Side-chain swaps in a nanobody designed against a bacterial four helix bundle protein

The target is a bacterial four helix bundle protein: MTLSIEVYRATSRFPVSERYGLTSQVRRAAVSVPSNIAEGFGREDTPDMLRFFRIARGSLFELRTQLLIARKLEFLPADDAPTELIEETDRVLQALIRSLQPDKPRPRHDKHPATTIELEVP

The starting nanobody, numbered sequentially along its chain, is: QVQLQESGGGTVQPGGSLKLSCSAAPESTVFILLQGWFRQAPGQEREFVAGIIWAFESNYYADSVKGRFTISRDNAMNAVYLQMNSVKAEDTAVYYCAAIPSSRDKFTEDDEVYWGQGTQVTVSS

Computed backbone of the complex, before any changes:
């Protein structure tokens, strides 16, 4: 909700000539991110969850790049992009993907006491 | 640095209700990007139950709990609640609070999921 809304608000000031160009592409990417996250969380098996989270992350990279282009073309003021929301979303996706990957190269001893701190897929 | 405290676990009859809570400390200085619940039944892998992502102001649920569980957040307390309604025997598990805190750096690449110690929920007929 918030990321997509902020992107629609930020792109509302784009030139009309970009209505079917950059504006459309940015908005499509912004909606795709939460859509794929919701799809991932709805899945029961971890491989499907990971697939959708990675798709969402791909859309997020596309969005980041497109907004950078818009900023360099001066369609956006430097401080009007939802950059902080984009980076927060990426941190969430990275942490989720890392925690859910069952075959990361992480040799562990067979002991998991409460006092041992490590990254482990739950 | 985030410390998570779960509470509210216990025994409940099938069809009953239970409310879990998870607070994150220090509550006043840490922005939480995601906070939610995973669960692990004996002999099973830990599975997602419900979560809140701040960037979307949206609640997410595993299909197995949709319509029965409701997640909510108290931003002033940095706390998340899981209202479990119409519980079933298969909801028996240790429920873990999970959180992803905001980094002070805008582009950190070492974000981690922080886990609570778990609270037991037992649905017994």
């Amino acid at each position: 909700m918030t990321l997509s809304i902020e992107v629609y608000r930020a792109t509302s000031r784009f030139p009309v000539s970009e209505r079917y160009g950059l504006t459309s592409q940015v908005r499509r990417a912004a909606v795709s991110v939460p859509s794929n996250i919701a799809e991932g969380f709805g899945r029961e098996d971890t491989p499907d969850m990971l697939r959708f989270f990675r798709i969402a992350r791909g859309s997020l990279f596309e969005l980041r790049t497109q907004l950078l282009i818009a900023r360099k073309l001066e369609f956006l003021p430097a401080d009007d992009a939802p950059t902080e929301l984009i980076e927060e979303t990426d941190r969430v996706l990275q942490a989720l993907i890392r925690s859910l990957q069952p075959d990361k190269p992480r040799p562990r001893h067979d002991k998991h006491p409460a006092t041992t701190i490590e990254l482990e897929v739950p | 640095q985030v410390q998570l405290q779960e509470s509210g676990g216990g025994t409940v009859q099938p069809g009953g209700s239970l409310k879990l809570s998870c607070s994150a400390a220090p509550e006043s200085t840490v922005f939480i990007l995601l906070q939610g619940w995973f669960r692990q039944a004996p002999g099973q892998e830990r599975e997602f139950v419900a979560g809140i992502i701040w960037a979307f102001e949206s609640n997410y649920y595993a299909d197995s709990v949709k319509g029965r569980f409701t997640i909510s957040r108290d931003n002033a307390m940095n706390a998340v609640y899981l209202q479990m309604n119409s519980v079933k025997a298969e909801d028996t598990a240790v429920y873990y609070c999970a959180a992803i805190p905001s980094s002070r750096d805008k582009f950190t690449e070492d974000d981690e999921v922080y886990w609570g110690q778990g609270t037991q929920v037992t649905v017994s007929s």

All structures and binding effects described here are computed predictions, not measurements.

(1) L33Y likely disfavors complex formation relative to the starting design, which remains the template (the best design so far). Binder Leu33, in CDR1, lies against target Glu88, Arg91 and Val92. The mutant cannot be placed reliably on the target, so its contacts are unknown, but a rigid phenol ring may be too bulky here.

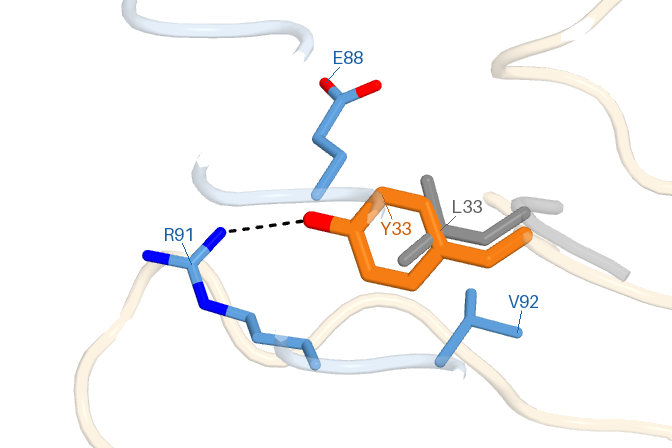
L33Y beside target Glu88, Arg91 and Val92, with the old side chain gray, the new one orange and target residues blue. Only one of the repeated predictions is pictured each time, with dashes for its possible hydrogen bonds; the description keeps to bonds found in a majority of the models.

(2) Given S58W, the mutant is expected to fall short of the template in binding. Ser58 in CDR2 only grazes target Met1, and with tryptophan no dependable binding mode emerges. Since little contact is there to lose, the added bulk is the likelier problem.

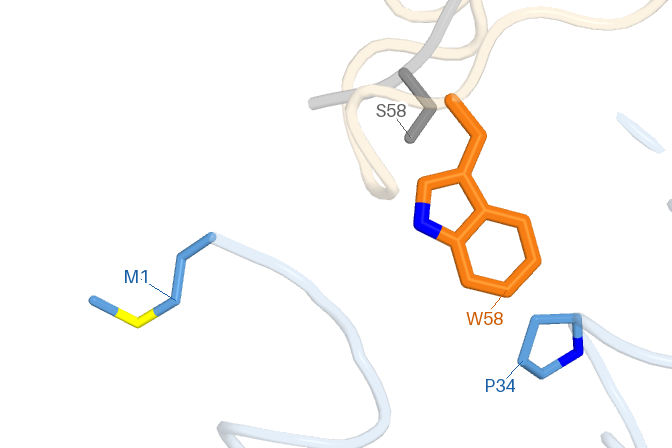
S58W with target Met1 and Pro34.

(3) Following I53T, the binder is predicted to bind more weakly. Ile53 in CDR2 rests on target Phe41 and Val92, while the mutant's placement is uncertain. Threonine is also β-branched, but its smaller, more polar side chain probably matches these nonpolar partners less well.

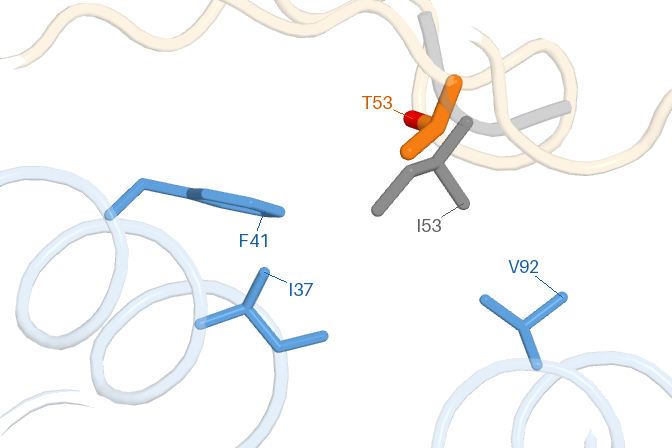
I53T with target Ile37, Phe41 and Val92.

(4) The double mutant F56L/E112I is predicted to be affinity-enhancing and becomes the template. In CDR2, Phe56 contacts target Leu3, Ile37 and Thr89 and shares a backbone hydrogen bond with Met1, whereas Leu56 keeps only the Leu3 contact. CDR3 position 112 just brushes target Ala95 before and after. These contacts do not explain the gain, and neither swap can be credited alone.

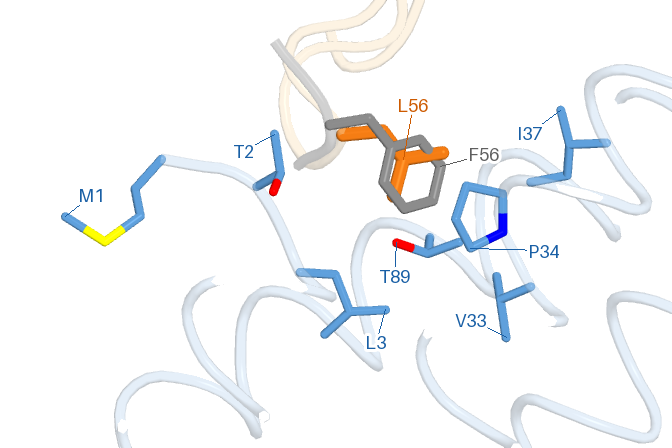
F56L with target Met1, Leu3, Ile37 and Thr89.

(5) The modelled interaction of the Y60L/S103R mutant loses considerable strength against the template. Tyr60 in CDR2 covers target Ile37, Ala38 and Phe41, and Ser103 in CDR3 lightly touches target Arg91. The mutant has no well-defined position on the target. Losing the ring or bringing a positive charge near Arg91 could each contribute.

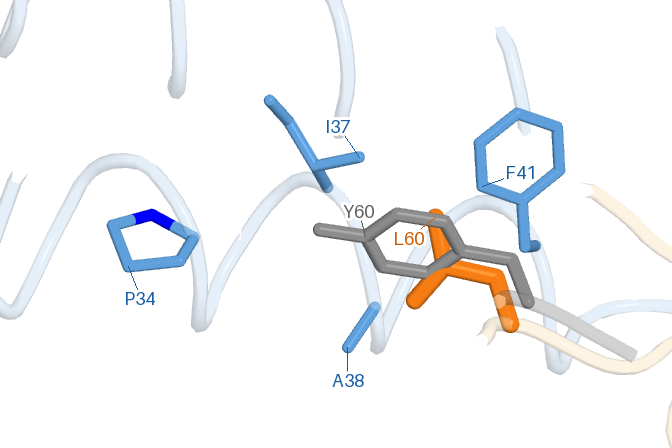
Y60L with target Ile37, Ala38 and Phe41.

(6) Compared with the template, Y60P produces much looser predicted binding. Here binder Tyr60 is replaced alone, and again no reliable complex results. Proline lacks the broad aromatic face that meets target Ile37, Ala38 and Phe41, and it may also distort the binder's backbone.

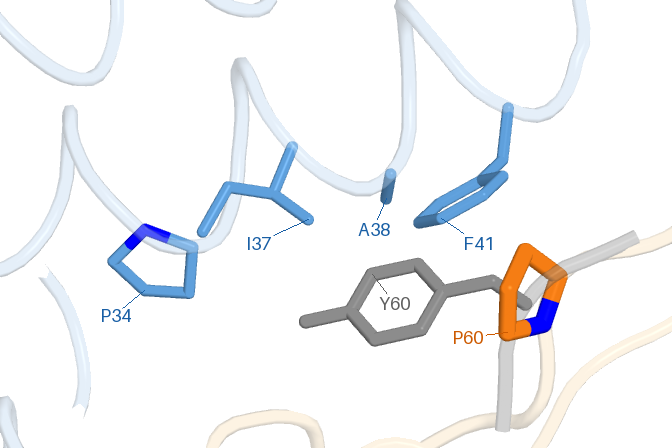
Y60P with target Ile37, Ala38 and Phe41.

(7) D111E likely leaves complex formation about unaffected and is not retained. In the current template, CDR3 Asp111 contacts target Gln94 and forms a salt bridge with Arg98. The longer Glu111 instead lies against target Arg91, Gln94 and Ala95. As the binder shifts, its Leu33 leaves target Arg91 and its Asp110 takes over the Arg98 salt bridge, a handover that may explain the even result.

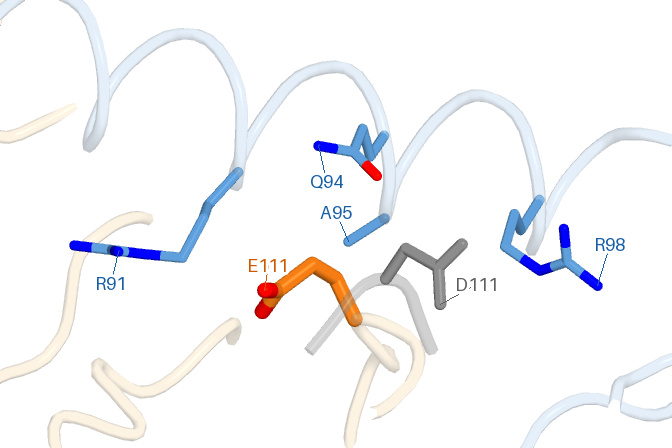
D111E with target Arg91, Gln94, Ala95 and Arg98.

(8) Given L34I and L56Y, the mutant is expected to fall far short of the template. Leu34 in CDR1 sits on target Val92 and Leu96, and binder Leu56 on target Leu3. Neither replacement can be located with confidence. Altered branching at position 34 or a large, hydroxyl-bearing ring at 56 might fit poorly, but the effects cannot be separated.

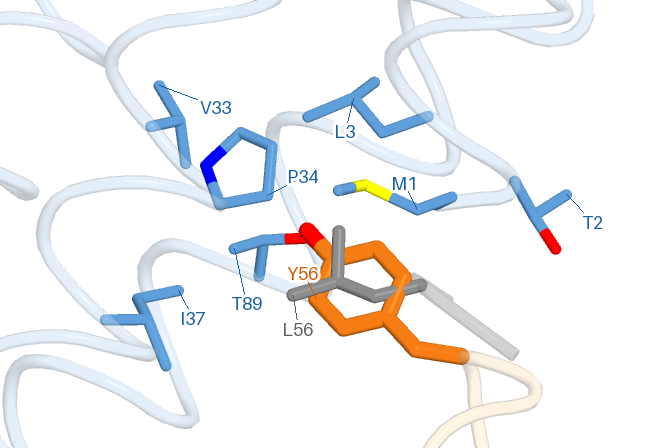
L56Y with target Leu3, Ile37 and Thr89.

(9) Following L33I and L56F, the binder is predicted to bind much more weakly. Binder Leu33 meets target Glu88, Arg91 and Val92, and binder Leu56 meets target Leu3, but the mutant's contacts are unresolved. Phe56 is accommodated in the starting design, which casts some suspicion on the β-branched Ile33, although the reversion may also undo an earlier gain.

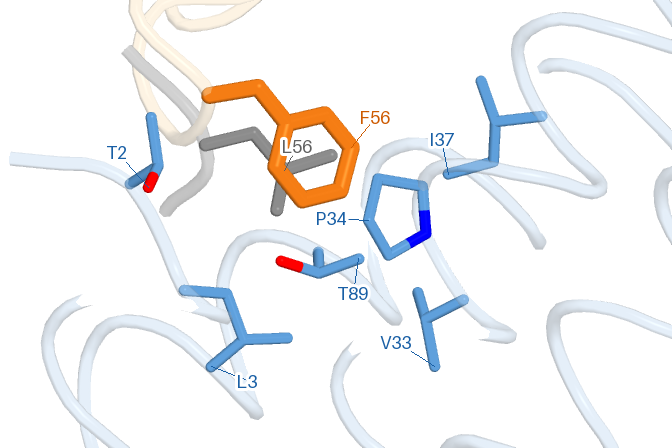
L56F with target Leu3, Ile37 and Thr89.

(10) Mutant A55W is computed to be strongly affinity-lowering. Ala55 in CDR2 makes a backbone-to-backbone hydrogen bond with target Leu3, and the tryptophan mutant finds no convincing fit. Where main chains approach this closely, there is probably little room for an indole ring.

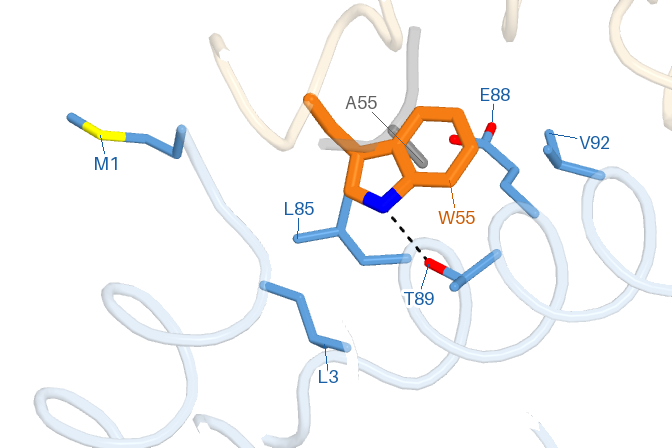
A55W with target Leu3, Leu85, Glu88 and Thr89.

(11) The interaction made by the I100Y mutant is expected to be far weaker than the template's. Ile100 in CDR3 nestles against target Val92, Ala95 and Leu96, a nonpolar stretch of helix. The mutant's binding mode is uncertain, but tyrosine plausibly crowds this patch or buries an unpaired hydroxyl.

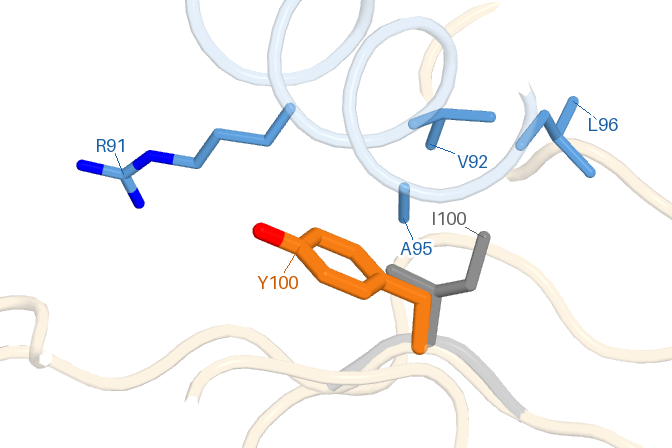
I100Y, overlaid on the template's pose, with target Val92, Ala95 and Leu96.

(12) Compared with the template, V113L produces much tighter predicted binding and is carried forward. Val113 in CDR3 contacts target Ala95 and Ser99. Leu113 lies against target Ser99 and Leu100 and adds a backbone hydrogen bond with Ser99. The binder also repositions, so that its Ala55 meets target Glu88 and its Ser103 gains a backbone hydrogen bond with target Arg91. The benefit may reflect both leucine's longer nonpolar reach and this wider adjustment.

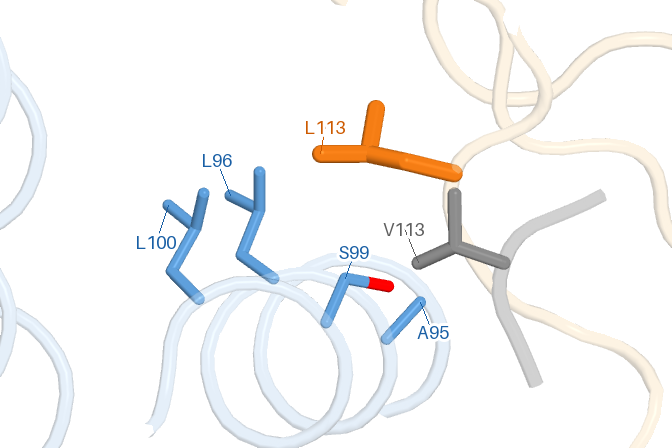
V113L with target Ala95, Leu96, Ser99 and Leu100.

(13) A55S likely has little effect on complex formation, so the template stands. Binder Ala55 rests on target Glu88, whereas Ser55 hydrogen-bonds to target Thr89 and pairs its backbone with that of Leu3. Serine appears small enough to fit, but the new bonds may only repay the cost of removing water from polar groups.

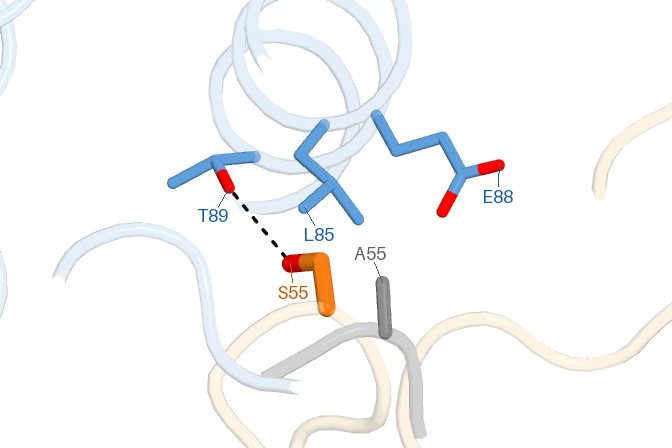
A55S with target Leu85, Glu88 and Thr89.

(14) Given S58G, the mutant is expected to surpass the template in binding, and it takes the template's place. Binder Ser58 skims target Met1, while Gly58 makes no persistent contact. The binder shifts, its Ala55 trading contact with target Glu88 for a backbone hydrogen bond with Leu3, and its Asp111 gaining a backbone hydrogen bond with target Arg98. The effect seems indirect, with the small, flexible glycine perhaps letting CDR2 settle more comfortably.

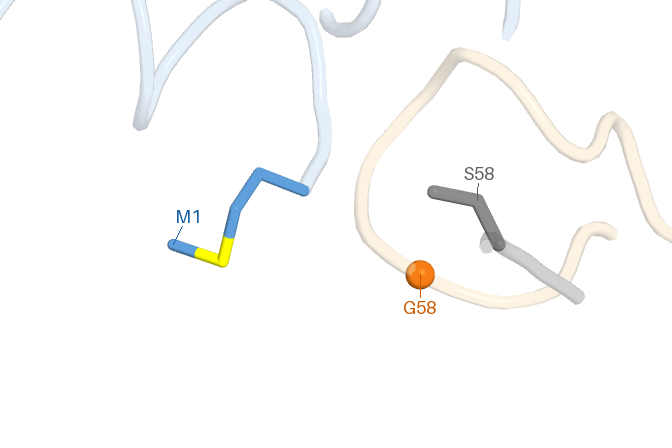
S58G with target Met1.

(15) The modelled interaction of the Y60D mutant loses strength against the template. Binder Asp60 still touches target Phe41 but gives up tyrosine's contacts with Ile37 and Ala38. Elsewhere, binder Phe107 reaches target Arg91 and Gln94, and binder Asp111 loses its backbone hydrogen bond with target Arg98. A short, charged side chain is presumably poor cover for a nonpolar surface.

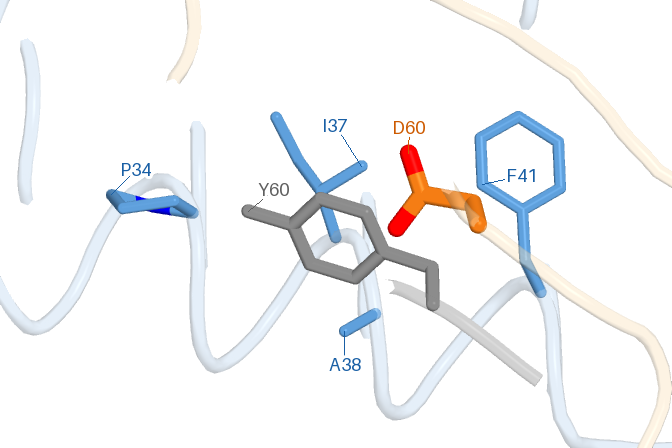
Y60D with target Ile37, Ala38 and Phe41.

(16) Mutant L34Y/I53L is predicted to be strongly affinity-lowering. Binder Tyr34 keeps leucine's contacts with target Val92 and Leu96, and binder Leu53 adds target Ile37 and Phe41 to the existing Val92 contact. In the shifted complex, binder Leu56 and Leu113 reach target Pro34 and Leu96, respectively, while binder Ile112 leaves target Arg98. The contacts do not explain the decline, a reminder that touching more of the target need not improve the fit.

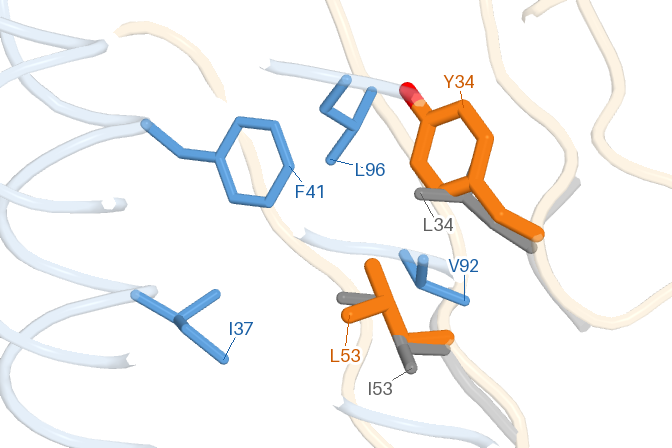
L34Y and I53L with target Ile37, Phe41, Val92 and Leu96.

The best design overall is mutant 14, which carries F56L, S58G, E112I and V113L. Its interface is modelled with confidence, and it is predicted to bind far better than the starting nanobody. Its sequence is: QVQLQESGGGTVQPGGSLKLSCSAAPESTVFILLQGWFRQAPGQEREFVAGIIWALEGNYYADSVKGRFTISRDNAMNAVYLQMNSVKAEDTAVYYCAAIPSSRDKFTEDDILYWGQGTQVTVSS

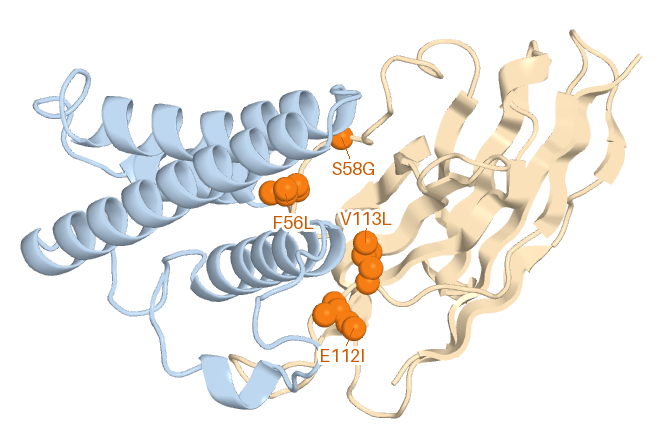
The final complex, with the target pale blue, the binder pale orange and side chains that differ from the start as orange spheres.

The predictions favor a binder that covers the target's nonpolar helical surfaces with closely fitted side chains. Target Ile37, Ala38 and Phe41 are best served by binder Tyr60, with framework Phe48 also meeting Phe41. The target face running from Glu88 through Val92 and Leu96 to Leu100 suits the binder's aliphatic Leu33, Leu34, Ile53, Ile100 and Leu113, with leucine much preferred to valine at 113. Polar contacts complete the interface, including a salt bridge from binder Asp111 to target Arg91, and glutamate appears tolerated at 111.

Near the target's N-terminus, the predictions favor compact binder residues: alanine or serine at 55 and glycine at 58. Binder Leu56 and Ile112 are supported only as a pair. They argue against tryptophan at 55 or 58, tyrosine at 33 or 100, threonine at 53, and proline or aspartate at 60.